# Changing an antibody Fv against an Aquisalinus monooxygenase

The target is antibiotic biosynthesis monooxygenase from Aquisalinus.

Target sequence: MSFAVLYQWKVDPDRIADFRLAWRELTKGFIEECGGMGSRLHHTKDGWWAAYARWPDEESRDKARLSEAYVDASTVMKEVVLERRPEITMIITDDLLTQTHHGVE

Starting Fv, with VH and VL each numbered sequentially: VH: QVQLQQPGAELVKPGASVKLSCKASGYTFTDYYLNWVKQRPGQGLEWIGNIYPGTGDTNYNEKFKRKATLTVDTSSSTAYMQLSSLTSDDSAVYYCVRLLDSKTILSYWGQGTLVTVSA VL: DIVMTQAAPSVSVTPGESVSISCRSSKSLLDINGNSRVYWFLQRPGQSPQLLIYRVSKRASGVPDRFSGSGSGTAFTLRISRVEAEDVGVYYCLQTTFDTATFGAGTKLELK

This is the structural model for those sequences.
Amino acid sequence: MSFAVLYQWKVDPDRIADFRLAWRELTKGFIEECGGMGSRLHHTKDGWWAAYARWPDEESRDKARLSEAYVDASTVMKEVVLERRPEITMIITDDLLTQTHHGVE
Amino acid sequence: QVQLQQPGAELVKPGASVKLSCKASGYTFTDYYLNWVKQRPGQGLEWIGNIYPGTGDTNYNEKFKRKATLTVDTSSSTAYMQLSSLTSDDSAVYYCVRLLDSKTILSYWGQGTLVTVSA
Amino acid sequence: DIVMTQAAPSVSVTPGESVSISCRSSKSLLDINGNSRVYWFLQRPGQSPQLLIYRVSKRASGVPDRFSGSGSGTAFTLRISRVEAEDVGVYYCLQTTFDTATFGAGTKLELK
Repeated sequence: MSFAVLYQWKVDPDRIADFRLAWRELTKGFIEECGGMGSRLHHTKDGWWAAYARWPDEESRDKARLSEAYVDASTVMKEVVLERRPEITMIITDDLLTQTHHGVE
Repeated sequence: QVQLQQPGAELVKPGASVKLSCKASGYTFTDYYLNWVKQRPGQGLEWIGNIYPGTGDTNYNEKFKRKATLTVDTSSSTAYMQLSSLTSDDSAVYYCVRLLDSKTILSYWGQGTLVTVSA
Repeated sequence: DIVMTQAAPSVSVTPGESVSISCRSSKSLLDINGNSRVYWFLQRPGQSPQLLIYRVSKRASGVPDRFSGSGSGTAFTLRISRVEAEDVGVYYCLQTTFDTATFGAGTKLELK
């Protein structure tokens, strides 16, 4: 697996719980329906929220934006997101991450 | 039902520090920013800052950056504000606040702690 | 550092009549979605502040429809129609559109 994307958002501080819920639902939909390979959500030291997401390839990620999962969840996320940084697309060159206890089945 | 519990009063001497507490109940403490607000007697409201207990992220009004320090203890669902180098200008009521609950459409305010700085 | 200005420190109104309270920000409060997060609070004597309006124009739970909010960008207004004795107190605007929040200085509503 060699393709990853970094997303970064500034989120309404009164709506963080709504954002996190929408992000979880979106990510589940991507995994179940769109070939998404998982993601992690982070709160950064400079007050942003960042998600590292893995995909089989860029085409799979681009198609996911046409899915019902994206349309439903993106409405809520647009409502609570105040700013976005440009996404960063990446090729994985070395992978030394360990699995969490949540793991793959 | 959301509650924010604060002690009623603190009497402190000039130059000292005080640590004010706000114990939260009735909601997931780590999911929402908690705000702190100052009100001097007969004066208006001033926003001091906020903290997200889930990660410890803080934002401060520039006026209070060197006066107030916000922390949390997630195991007791308690937020703290430390005020340093106290002067008579720090004599005020201090509220902890959840500004907006998107489901109930209410704000939640503690009853406030009256800090009195006296020589 | 955004300043919120309530130019009138007090307003007087005859019971049953209408009043407007103004709040102006030093900077446009539009986010990237074209929305603003401006609140109005009422603090009655001896009480904690009560939320009246959020997101410029939406009423909080239990707030009568004689309270309404409007505005955009830098200018915001709270309108109270058919003013009653229970409306006496100090009204504060608050902005939270960016990383920090700022209250206006407050406008006291008095009955004539």

All structures and binding effects here are computed estimates, presumably reasonable but not measured.

Design 1. VL Arg37→Glu is expected to weaken binding greatly. In the parent sequence, which for now is the starting Fv, this CDR-L1 arginine rests against target Asp12 and forms a salt bridge with it. The variant has no reliable bound structure, probably because glutamate turns that attraction into repulsion between two acids. The arginine stays.

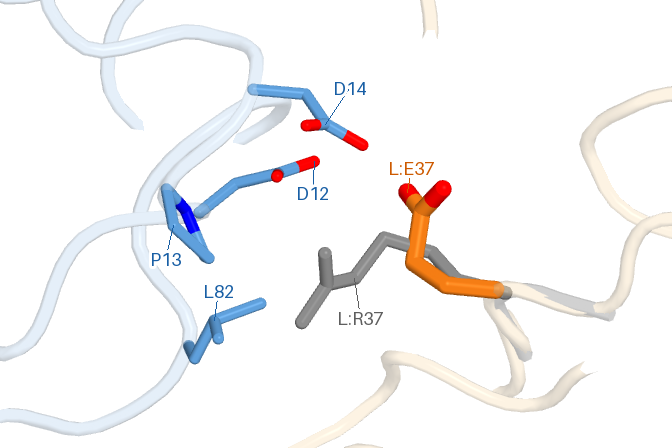
VL Arg37→Glu is laid onto the parent pose near target Asp12, Pro13, Asp14 and Leu82, with the old side chain gray, the new one orange and the target blue. The close-ups each come from a single predicted structure, whose polar contacts are dashed; the discussion ignores those that don't recur across predictions.

Design 2. According to the prediction, the VL Tyr39→Thr + VL Arg55→Pro variant binds worse than the parent sequence. Tyr39 in CDR-L1 hydrogen-bonds to target Asp14, while Arg55 in CDR-L2 forms a salt bridge with target Glu79 despite lying near target Arg15. Neither replacement keeps a steady contact. Gains elsewhere, including a hydrogen bond from VL Arg37 to the target Glu79 backbone, apparently fail to compensate, and both changes are dropped.

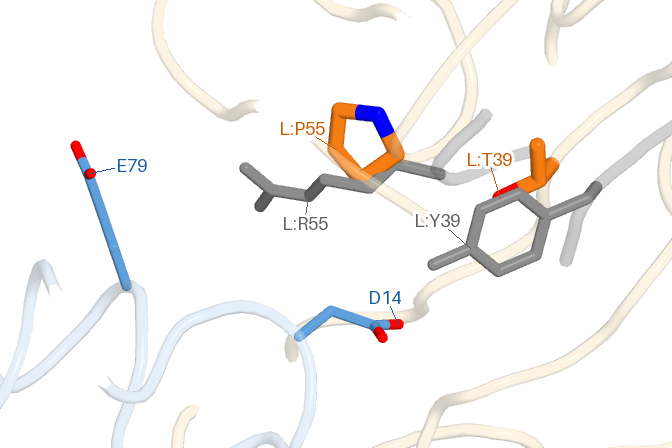
VL Tyr39→Thr + VL Arg55→Pro is shown with target Asp14 and Glu79.

Design 3. Put simply, VH Tyr33→Met is predicted to make this binder stick far less tightly. The CDR-H1 tyrosine lies against target Pro13 and Ile16, and with methionine the complex cannot be modelled with confidence. A flexible chain, although hydrophobic, seems a poor substitute for a broad, rigid ring on this patch.

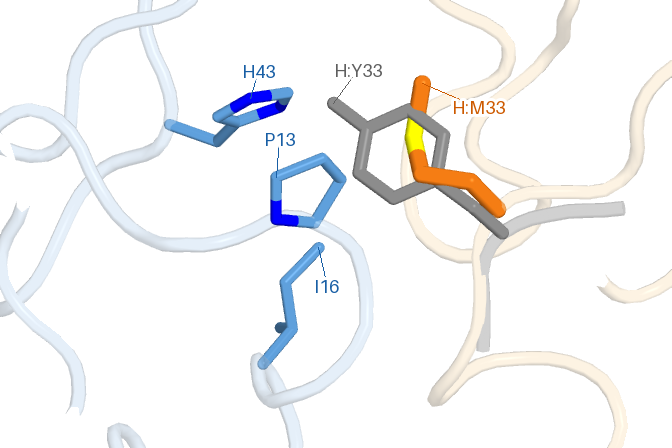
VH Tyr33→Met is shown with target Pro13, Ile16 and His43.

Design 4. The VH Tyr33→Phe + VL Arg37→Asn variant shows much poorer computed binding. Phenylalanine keeps the ring that meets target Pro13 and Ile16 but lacks the hydroxyl, and asparagine lacks the charge that pairs with target Asp12. No dependable binding arrangement emerges. The lost salt bridge is a plausible cause, but this pair cannot tell us whether phenylalanine alone is tolerated.

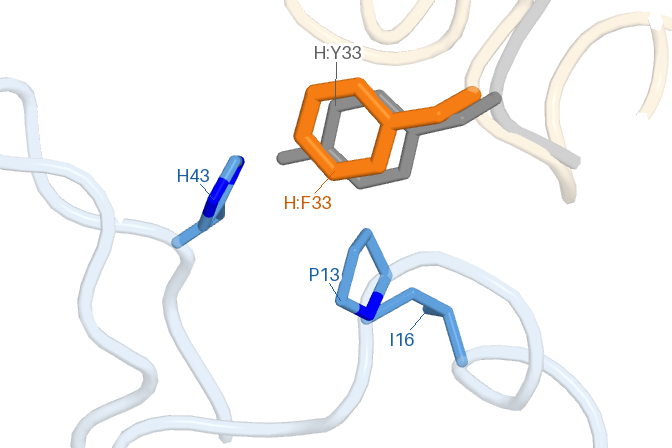
VH Tyr33→Phe appears beside target Pro13, Ile16 and His43.

Design 5. VL Asp31→Asn is expected to weaken binding sharply. This CDR-L1 aspartate sits against target Leu82, and its neutral counterpart leaves the Fv without a convincing placement on the target. The two side chains are nearly the same size, so that contact does not explain the loss.

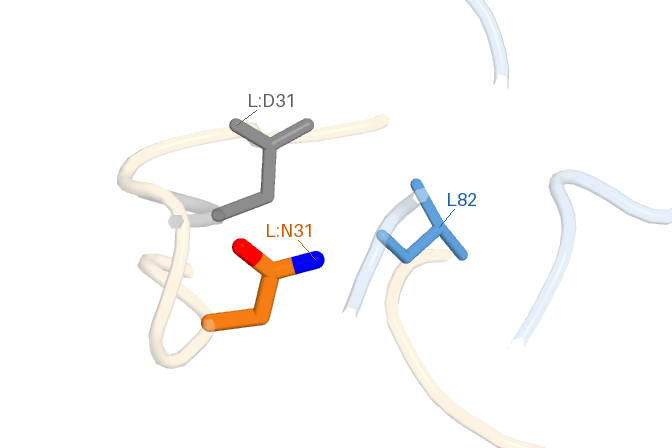
VL Asp31→Asn is shown with target Leu82.

Design 6. According to the prediction, the VL Tyr39→Gly variant binds far worse than the parent sequence. Glycine removes the side chain that hydrogen-bonds to target Asp14, and the bound structure becomes uncertain. Besides depriving that acid of a partner, the change may leave a cavity and loosen the backbone. The parent sequence is still the starting Fv.

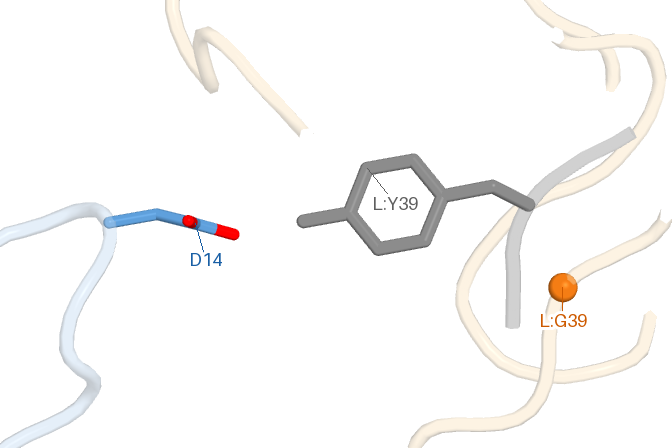
VL Tyr39→Gly is shown with target Asp14.

Design 7. Put simply, VL Tyr39→Lys makes the modelled binder stick more tightly. The hydrogen bond to target Asp14 becomes a salt bridge, and a positive charge likely suits this acidic loop better than a neutral hydroxyl does. Nearby, VL Ile32 gains contact with target Arg84, and VL Arg37 adds a hydrogen bond to the target Glu79 backbone. This design becomes the parent sequence.

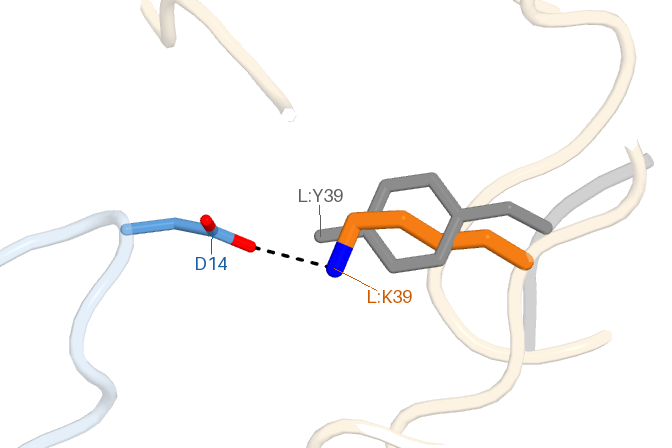
VL Tyr39→Lys appears beside target Asp14.

Design 8. The VH Asp31→Asn + VH Tyr32→Ser variant shows much poorer predicted binding. In the parent's CDR-H1, Asp31 forms a salt bridge with target Arg20 and Tyr32 leans on target Ala17, both on one helix. The variant gives no trustworthy complex. Losing the charge, the ring or both could be responsible, and neither change is kept.

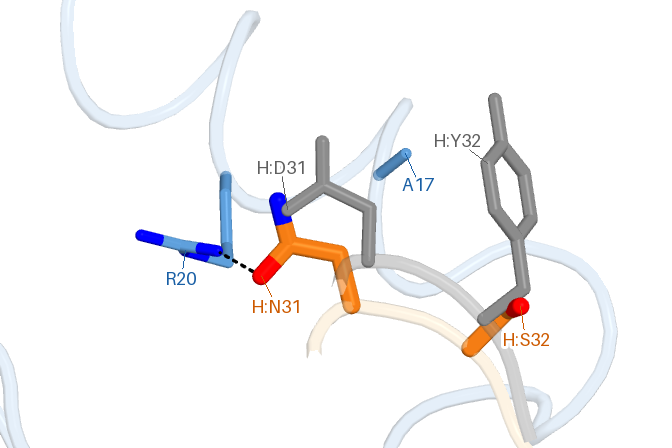
VH Asp31→Asn + VH Tyr32→Ser is shown with target Ala17 and Arg20.

Design 9. VH Asp57→Phe + VL Ile32→Asp is expected to improve binding. In CDR-H2, Asp57 touches only target His43, whereas phenylalanine also reaches target Asp46 and Gly47, plausibly covering more surface while removing a negative charge near an acid. In CDR-L1, Asp32 keeps the backbone hydrogen bond with target Leu82 and the contacts with target Leu82 and Glu83, but trades packing against target Arg84 for a hydrogen bond to its backbone. Neither change can be credited alone, and both enter the parent sequence.

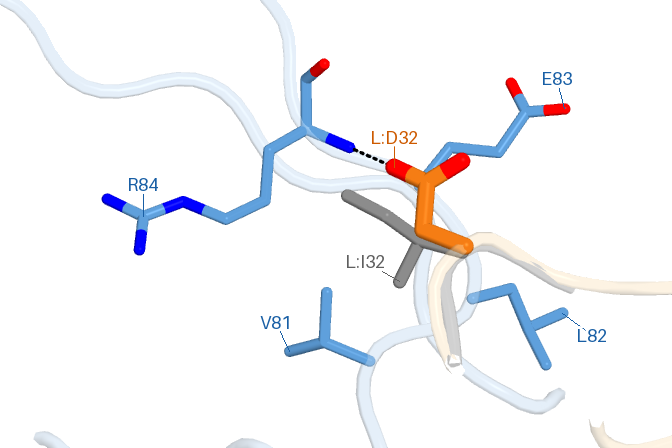
VL Ile32→Asp is shown with target Val81, Leu82, Glu83 and Arg84.

Design 10. According to the prediction, the VH Tyr33→Val + VH Thr55→Val variant binds far worse than the parent sequence. VH Val33 still meets target Pro13 but no longer reaches target Ile16, and Val55 in CDR-H2 touches target His43 without threonine's hydrogen bond. Their neighbours suffer too: VH Tyr52 loses target Arg20 and Trp49, and VH Phe57 loses target His43. This suggests that the VH contacts support one another, and the pair is discarded.

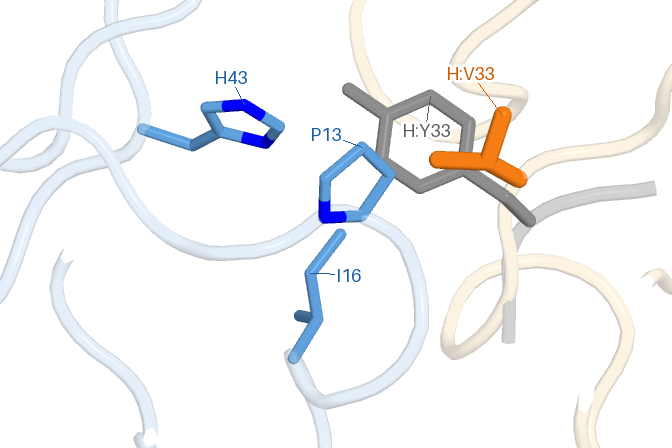
VH Tyr33→Val is shown with target Pro13, Ile16 and His43.

Design 11. Put simply, VL Thr96→Asn + VL Thr97→Ile is predicted to tighten the binder's hold. The two CDR-L3 threonines only graze the target, the first at Pro13 and Asp14 and the second at Leu82. Now VL Asn96 hydrogen-bonds to target Asp14, and VL Ile97 settles against target Leu82. Each seems to close a gap with matching chemistry, an amide for an acid and a hydrocarbon for a leucine, although their separate shares are unknown. Both join the parent sequence.

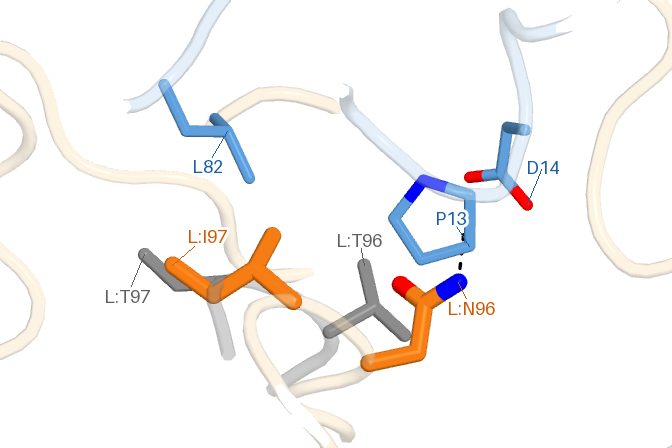
VL Thr96→Asn + VL Thr97→Ile is shown with target Pro13, Asp14 and Leu82.

Design 12. The VH Phe57→Asp + VL Asp32→Ile variant shows much poorer modelled binding. It undoes design 9. By now VH Phe57 spans target His43, Lys45, Asp46 and Gly47, of which aspartate retains only His43. VL Ile32 again packs against target Arg84 instead of bonding to its backbone. Although this also removes a negative charge near target Glu83, any relief appears to be outweighed, so the parent keeps both residues.

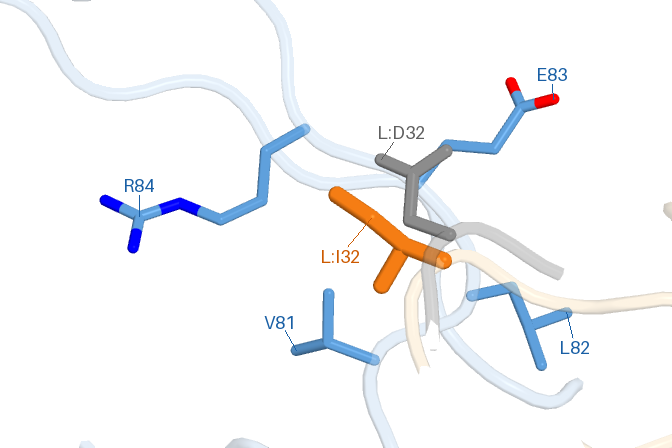
VL Asp32→Ile appears beside target Val81, Leu82, Glu83 and Arg84.

Design 13. VH Tyr52→Asn + VL Phe98→Leu is expected to weaken binding greatly. Tyr52 in CDR-H2 nestles against target Ile16, His43 and Trp49 and hydrogen-bonds to target Arg20, while asparagine keeps only the His43 contact. Phe98 in CDR-L3 merely brushes target Lys10 and Glu83, and leucine still brushes Lys10. VH Asp31 picks up target Ala17, evidently to little benefit. The contacts point to the VH change as the cause, though a pair cannot establish that.

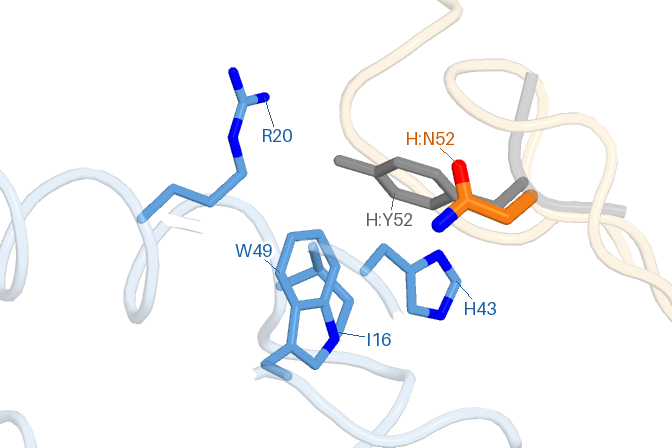
VH Tyr52→Asn is shown with target Ile16, Arg20, His43 and Trp49.

Design 14. According to the prediction, the VL Phe98→Val variant binds about as well as the parent sequence. Valine keeps a glancing contact with target Lys10 and loses the one with target Glu83. The ring seems to contribute little here, and with no clear gain the change is not carried forward.

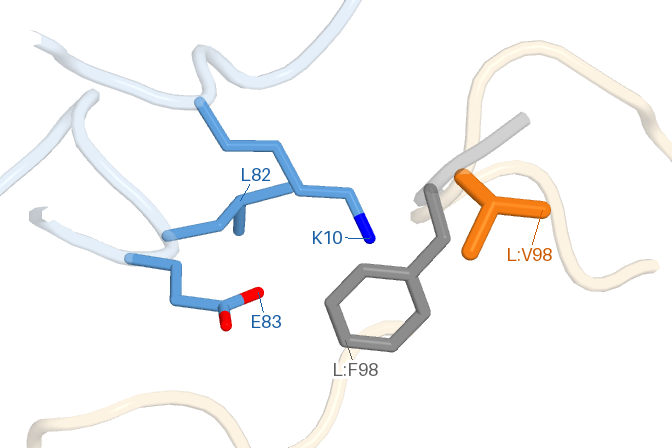
VL Phe98→Val is shown with target Lys10, Leu82 and Glu83.

Design 15. Put simply, VH Tyr52→Asn alone makes the modelled binder stick far less tightly. Asparagine only skims target His43 and Trp49 and loses target Ile16 and Arg20, while VH Asp31 again gains target Ala17. This change is therefore enough to produce a large loss like that in design 13. The likely reason is that a short amide can neither fill the ring's space nor reach as far as its hydroxyl.

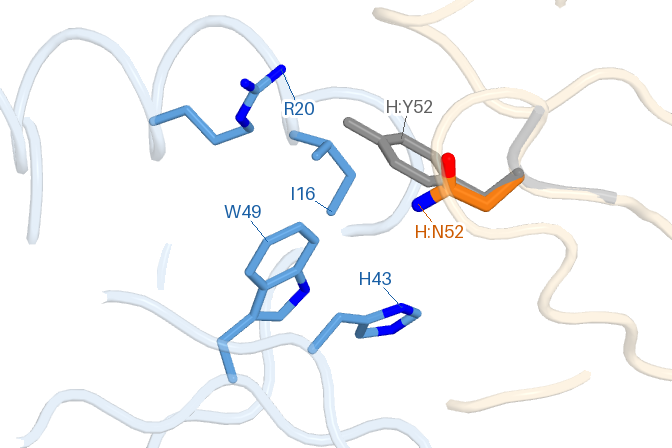
VH Tyr52→Asn appears on its own beside target Ile16, Arg20, His43 and Trp49.

Design 16. The VL Phe98→Tyr variant shows essentially unchanged predicted binding. Like valine, tyrosine stays in faint contact with target Lys10 and loses target Glu83. The added hydroxyl finds no partner on the target, which fits a position at the margin of the interface. Phenylalanine stays.

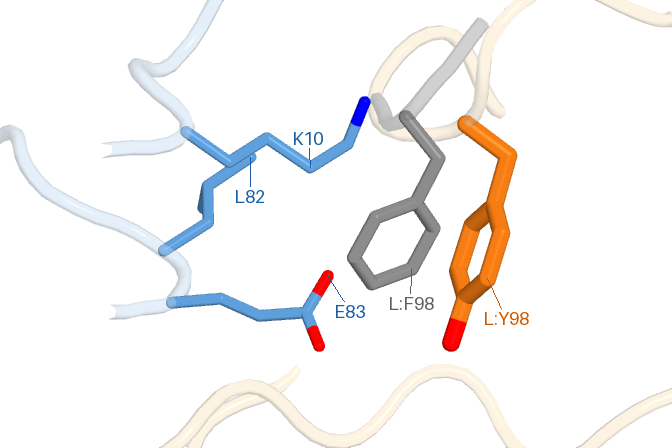
VL Phe98→Tyr is shown with target Lys10, Leu82 and Glu83.

Design 17. VH Tyr32→His is expected to leave binding about as it is. Tyrosine rests on target Ala17, whereas the smaller histidine ring hardly reaches it, so close packing here seems dispensable. That hints that the lost salt bridge matters in design 8, although serine at VH 32 may cost more than histidine does. The parent sequence is unchanged.

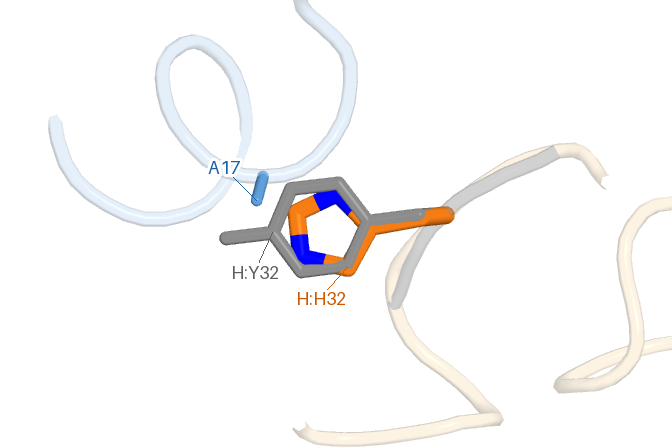
VH Tyr32→His is shown with target Ala17.

Design 18. According to the prediction, the VH Tyr33→Gly + VL Asn96→Gly variant binds far worse than the parent sequence. VH Gly33 gives up the packing against target Pro13 and Ile16, and VL Gly96 loses the hydrogen bond to target Asp14, only grazing target Pro13. VH Asp31 gains target Ala17, but that apparently cannot offset stripping side chains from both domains. The pair is dropped.

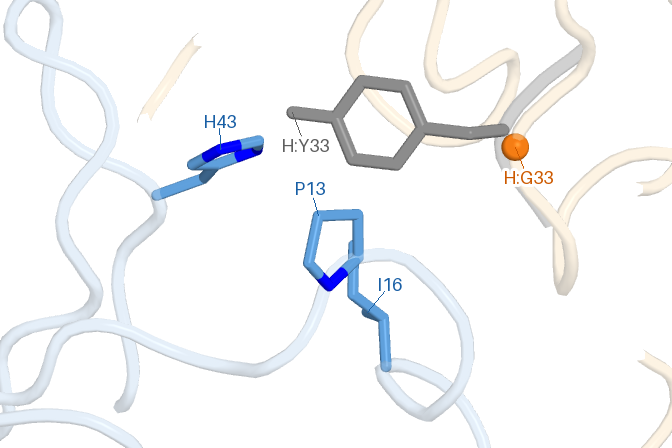
VH Tyr33→Gly is shown with target Pro13, Ile16 and His43.

The best overall is design 11, which is predicted to bind far better than the starting Fv and has a confidently modelled interface. It carries VH Asp57→Phe + VL Ile32→Asp + VL Tyr39→Lys + VL Thr96→Asn + VL Thr97→Ile.

Final sequence: VH: QVQLQQPGAELVKPGASVKLSCKASGYTFTDYYLNWVKQRPGQGLEWIGNIYPGTGFTNYNEKFKRKATLTVDTSSSTAYMQLSSLTSDDSAVYYCVRLLDSKTILSYWGQGTLVTVSA VL: DIVMTQAAPSVSVTPGESVSISCRSSKSLLDDNGNSRVKWFLQRPGQSPQLLIYRVSKRASGVPDRFSGSGSGTAFTLRISRVEAEDVGVYYCLQNIFDTATFGAGTKLELK

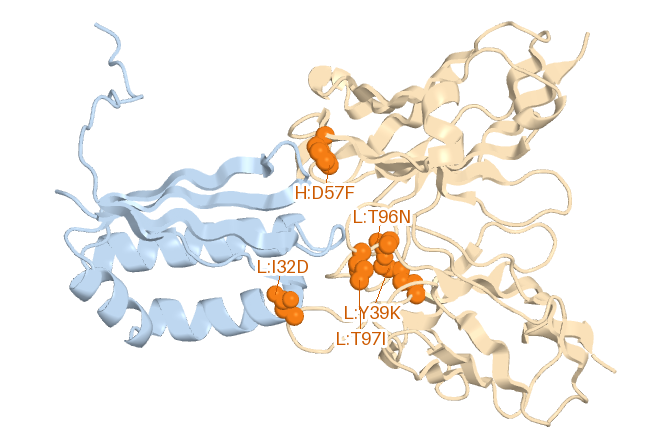
The whole final complex is shown with the target pale blue, the binder pale orange and the side chains that differ from the start as orange spheres.

For this target, the predictions favor positive charges and hydrogen-bond donors facing its acidic loop. VL Arg37 pairs with target Asp12, while VL Lys39 and VL Asn96 share target Asp14. Along the target strand from Leu82 to Arg84, they favor a hydrophobic VL Ile97 and a hydrogen-bonding VL Asp32, though these two, like VL Asn96, are only tested in pairs. They also favor keeping VL Asp31, for reasons its contact does not reveal.

On VH, the predictions favor large aromatic side chains: Tyr33 against target Pro13 and Ile16, Tyr52 among target Ile16, Arg20, His43 and Trp49, and Phe57 over target His43 and Lys45 to Gly47, the last tested only together with VL Asp32. The best design also retains the hydrogen bond from VH Thr55 to target His43 and the salt bridges from VH Asp31, VL Arg55 and VL Asp99 to target Arg20, Glu79 and Lys10 respectively, whose individual worth is untested.

The predictions argue against an acid at VL 37, a very small residue at VL 39, and giving up the rings at VH 33 and VH 52. There is more freedom at VL 98, which accepts valine or tyrosine, and at VH 32, which accepts histidine, all with little change in expected binding.